The target is Tum1, a probable 3-mercaptopyruvate sulfurtransferase from Schizosaccharomyces pombe. The site considered here consists mostly of loops, with a few helical residues, and mixes hydrophobic and charged side chains.

Target sequence: MFSVGKKISFILPIKGVLQKLKDNAQKTVLLDATWYLPTDTKNGKKEYLESRLPGAQYFDIDEAKDHKNPLPHMLPPADEFASYVGKLGIDRNTNVIIYDRKGFFSSPRVFWTFKVFGHEHVFLFPNAFNAWKTEGLELETGEPRTPKPVVYEGAKLNKDLVASFDDIVKVIESPDAAGVHIVDARAHERFLGNVPESRPGLASGHIPTSINIPFTETTAAGITAPKPEEDLEKVFSSHGLTDKSVPIITSCGSGVTASVLFAALKECGFKDVRVYDESWSGYGKRANEDSSLLATGP

Starting minibinder, 80 residues: DKYVRIRISGVDPELLRKFAEEVIRIAEKYGVKVEIYVDGDTIEITLRGLSEDTAEWLIFELRWLAYELGIKVEVEFRKE

Every structure and binding outcome here is computed, and none comes from an experiment. Each variant makes swaps in the incumbent, the best binder so far. The first incumbent is the starting design, which has no reliable placement on the target.

## Position 22

Would you expect Glu22→Arg to destabilise the binder–target complex?

Result: Yes, the complex is predicted to be less stable. The swap reverses a charge in the binder's first helix, but neither version docks convincingly, so contacts cannot explain the decline. Glu22 stays.

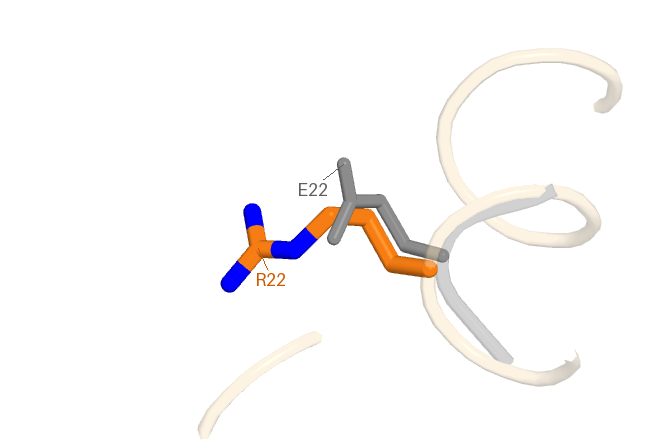
Glu22→Arg, with the old binder overlaid on the new pose, the old side chain gray and the new orange; target residues, blue in other close-ups, are too distant to appear. Only one of the repeated predictions is pictured each time, with dashes for its possible hydrogen bonds; the text follows the consensus of the predictions, so the two can differ.

## Positions 22 and 67

May I ask whether Glu22→Met/Tyr67→Trp is bad news for binding?

Result: Yes, it's bad news for predicted binding. A hydrophobic side chain in the first helix and a larger ring in the second still leave the binder without a settled position. Neither swap is kept.

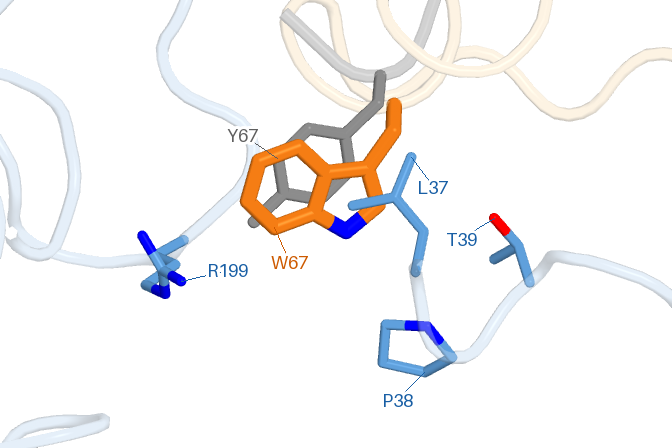
Tyr67→Trp, shown with target Leu37, Pro38, Thr39 and Arg199.

## Position 18

Will Lys18→Leu let the binder engage the target more strongly?

Result: No, it is modelled to engage about as strongly. Trading a positive charge for a hydrophobic group in the first helix leaves the placement uncertain, and the starting design remains the incumbent.

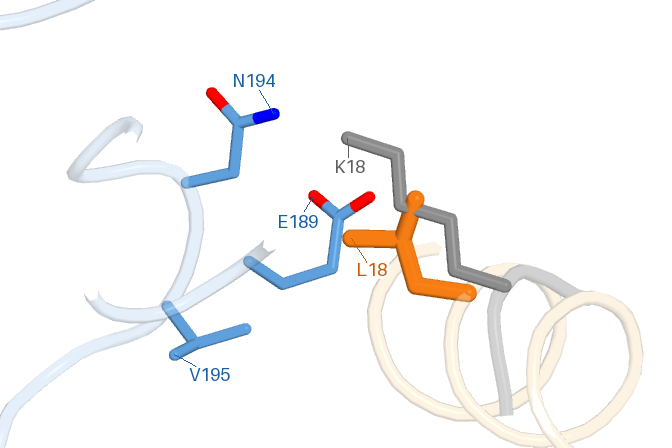
Lys18→Leu, shown with target Glu189, Asn194 and Val195.

## Positions 53 and 70

Would you expect Asp53→Glu/Gly70→Asp to destabilise the complex?

Result: No, predicted stability stays about the same. One swap lengthens an acidic side chain in the second helix, and the other adds an acid to a loop. There is still no dependable interface, and both are dropped.

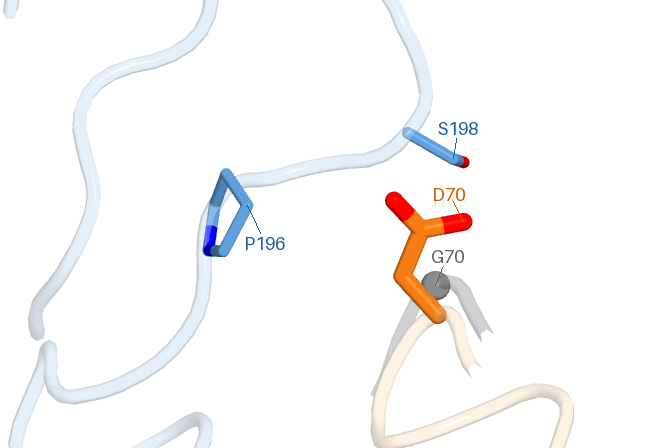
Gly70→Asp, shown with target Pro196 and Ser198.

## Positions 22 and 61

Is Glu22→Leu/Glu61→Tyr bad news for binding?

Result: No, it's very good news: predicted binding improves greatly, and this variant becomes the incumbent. The binder now takes a well-defined position, with Tyr61 in its second helix resting against target Thr216. Leu22, in the first helix, makes no consistent target contact.

Tyrosine offers a broad, uncharged face that is easier to bury than glutamate's carboxylate. That makes Tyr61 the likelier cause, although this variant does not separate the swaps.

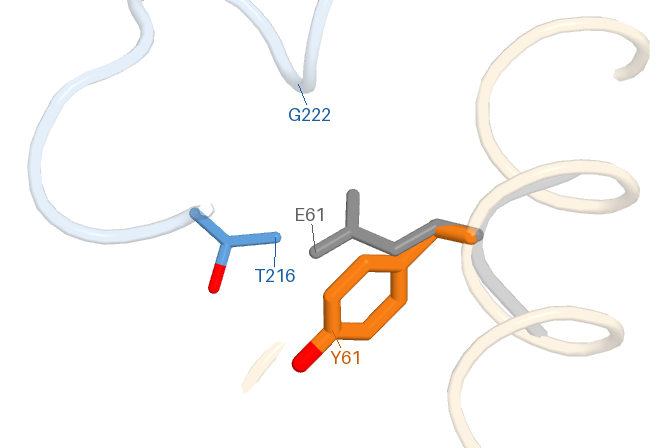
Glu61→Tyr, shown with target Thr216 and Gly222.

## Positions 22 and 32

Will Leu22→Glu/Val32→Ile let the binder engage the target more strongly?

Result: Yes, more strongly in the prediction, and both swaps carry forward. Neither helix position 22 nor loop position 32 holds a target contact, before or after. Elsewhere, binder Trp57 trades target Ile223 for Thr224, and binder Leu69 leaves target Val195, suggesting a small change in seating.

The earlier gain survives the return of Glu22, which strengthens the case for Tyr61.

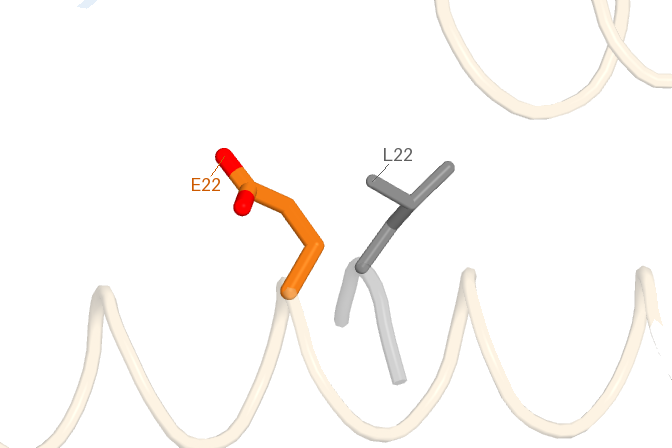
Leu22→Glu, with no target residue near enough to show.

## Positions 39, 40 and 54

Would you expect Asp39→Glu/Gly40→Asn/Thr54→Glu to destabilise the complex?

Result: Yes, the modelled complex is destabilised, so the incumbent stands. These positions lie in the second strand, a loop and the second helix, and none engages the target steadily in either version.

Binder Trp57 loses target Ala221 and Thr224, and binder Phe60 loses target Tyr36. New contacts, including a salt bridge from binder Arg63 to target Asp40, apparently do not make up for that aromatic packing. No single swap can be blamed.

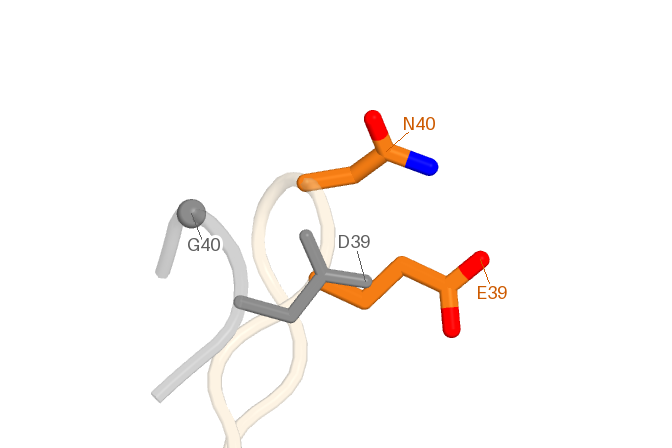
Asp39→Glu/Gly40→Asn, with no target residue within drawing range.

## Position 75

May I ask whether Val75→Ile is bad news for binding?

Result: No, the prediction is neither good nor bad. Both side chains, in the fourth strand, lack regular contact with the target. A salt bridge appears between binder Arg63 and target Asp40 without evident benefit, and the incumbent is unchanged.

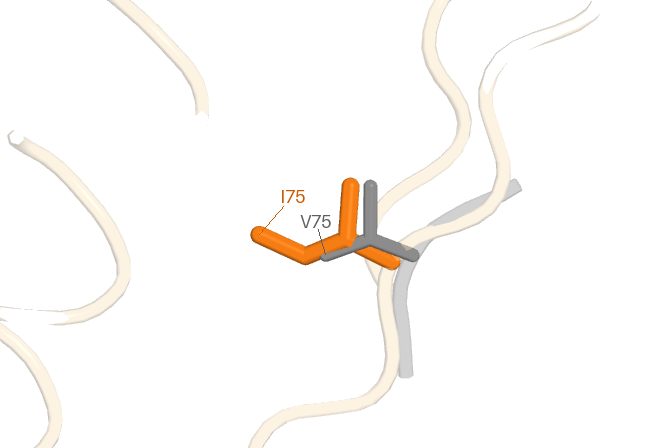
Val75→Ile, with no target residue close enough to appear.

## Positions 18, 29 and 32

Will Lys18→Arg/Lys29→Arg/Ile32→Val let the binder engage the target more strongly?

Result: No, it is expected to engage less strongly, and the swaps are discarded. In the first helix, Arg18 preserves the packing and salt bridge that Lys18 makes with target Glu189. Binder positions 29 and 32 remain off the interface.

Binder Trp57 loses target Thr224, a contact that arrived in the variant introducing Ile32. Isoleucine may therefore support the interface indirectly, though either arginine could also contribute to the decline.

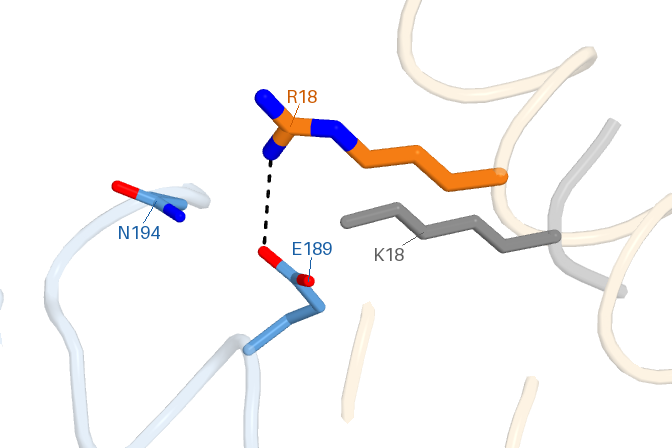
Lys18→Arg, shown with target Glu189 and Asn194.

## Positions 65 and 67

Would you expect Leu65→Trp/Tyr67→Gln to destabilise the complex?

Result: Yes, predicted stability falls sharply, and the binder can no longer be placed reliably. In the incumbent's second helix, Leu65 only grazes target Ala187, while Tyr67 lies against target Leu37, Pro38 and Thr39.

Glutamine gives up a ring well suited to leucine and proline, and tryptophan may be too bulky at position 65. Either or both could undo the interface, and neither is kept.

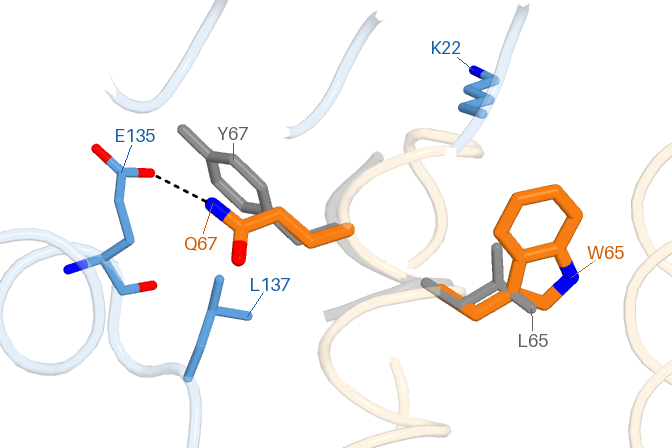
Leu65→Trp/Tyr67→Gln, with the old binder overlaid on the new pose and target Lys22, Glu135 and Leu137 drawn.

## Positions 69 and 75

Is Leu69→Met/Val75→Ile bad news for binding?

Result: No, it's good news for predicted binding, and this variant becomes the incumbent. Met69, in the second helix, meets target Glu189 just as leucine does, while position 75 stays out of steady contact.

Since Val75→Ile alone makes little difference, the gain probably comes from Met69, alone or together with Ile75. Its flexible, unbranched chain may fit better, but the unchanged contacts leave that unresolved.

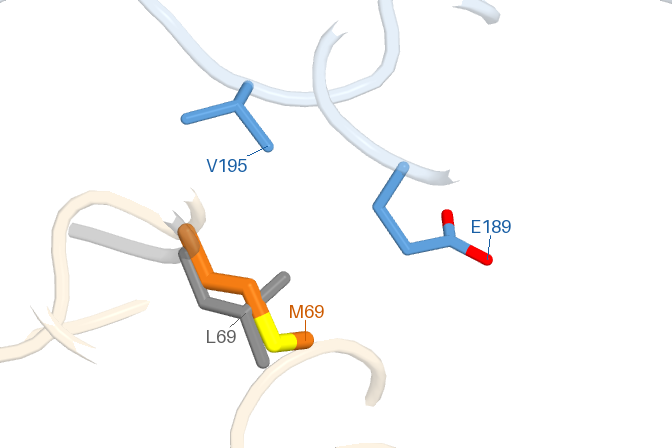
Leu69→Met, shown with target Glu189 and Val195.

## Position 70

Will Gly70→Leu let the binder engage the target more strongly?

Result: No, about as strongly in the model, so Gly70 stays. This loop glycine just brushes target Val195, whereas leucine reaches target Pro196 and Ser198. Binder Tyr30 and Tyr61 also gain target Ala221 and Ile223, respectively.

However, binder Phe60 loses target Lys102, and binder Trp64 loses target Arg186. The gains and losses may cancel.

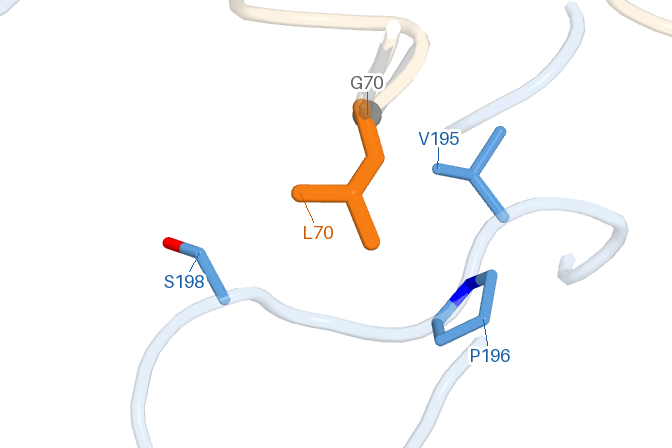
Gly70→Leu, shown with target Val195, Pro196 and Ser198.

## Positions 29 and 69

Would you expect Lys29→Leu/Met69→Leu to destabilise the complex?

Result: Yes, though the predicted loss is slight, and the incumbent stays. Position 29 in the first helix holds no target contact either way. Leu69 still touches target Glu189, but binder Trp64 parts from target Arg186. This fits a modest preference for Met69, without excluding an effect from Leu29.

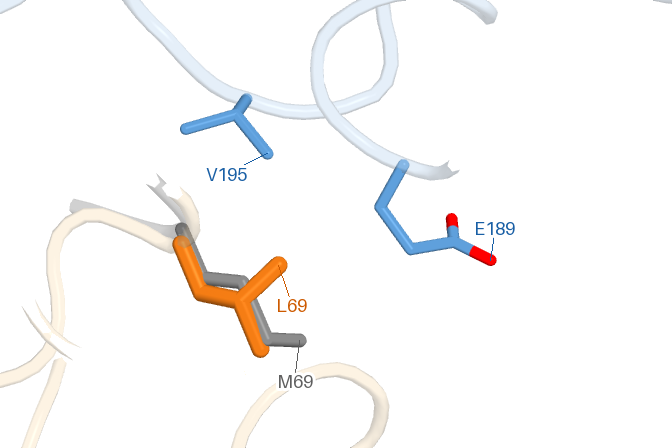
Met69→Leu, shown with target Glu189 and Val195.

## Positions 11, 29 and 53

May I ask whether Val11→Met/Lys29→Glu/Asp53→Tyr is bad news for binding?

Result: No, it's neither good nor bad for computed binding, and the swaps are not adopted. Loop position 11 and helix position 29 remain off the interface. Unlike Asp53, Tyr53 reaches from the second helix to hydrogen-bond with target Asn127 and lean against target Asn130.

Meanwhile, binder Leu15 loses target Val195 and binder Trp64 loses target Arg186, which may offset those additions.

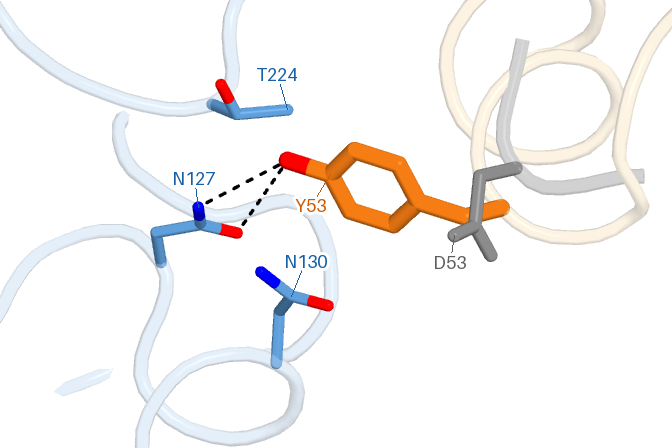
Asp53→Tyr, shown with target Asn127, Asn130 and Thr224.

## What does this target want from a binder?

The best design overall carries Val32→Ile/Glu61→Tyr/Leu69→Met/Val75→Ile. It has a confidently modelled interface and is predicted to bind far better than the start.

Final sequence: DKYVRIRISGVDPELLRKFAEEVIRIAEKYGIKVEIYVDGDTIEITLRGLSEDTAEWLIFYLRWLAYEMGIKVEIEFRKE

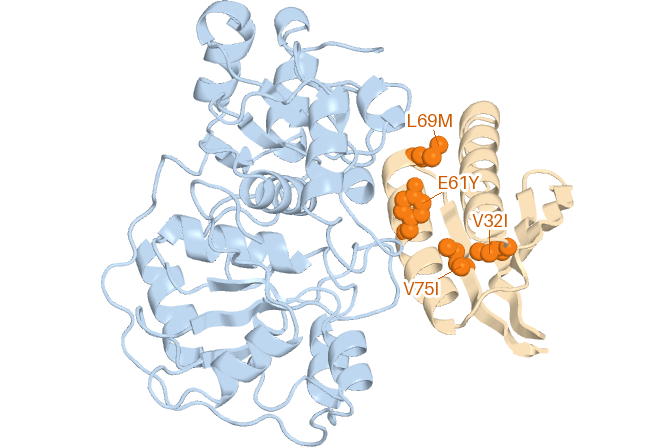
The whole final complex, with the target pale blue, the binder pale orange and side chains that differ from the start as orange spheres.

The predictions favor an aromatic face on the binder's second helix. Tyr61, against target Thr216, has the strongest support from the variants. Binder Trp57 covers target Ala221 and Gly222, and binder Phe60 meets target Tyr36, Lys102, Phe105 and Ile223. Binder Trp64 sits among target Leu37, Arg186, Ala187, Phe215 and Thr216, while binder Tyr67 lies along target Leu37 to Thr39. Binder positions 57, 60 and 64 are never swapped, so their importance is inferred from contacts.

Around that face, the favored design pairs complementary charges with aliphatic packing. Binder Glu68 forms a salt bridge with target Arg190 and a hydrogen bond to the backbone of target Ala187. Binder Lys18 pairs with target Glu189, which binder Leu15 and Met69 also touch. Methionine appears preferable to leucine at binder position 69, and Ile32 may help from outside the interface.

The predictions argue most strongly against combining extra bulk at binder position 65 with loss of the ring at 67. They also give no advantage to variants that add new contacts while giving up existing packing by Trp57, Phe60 or Trp64.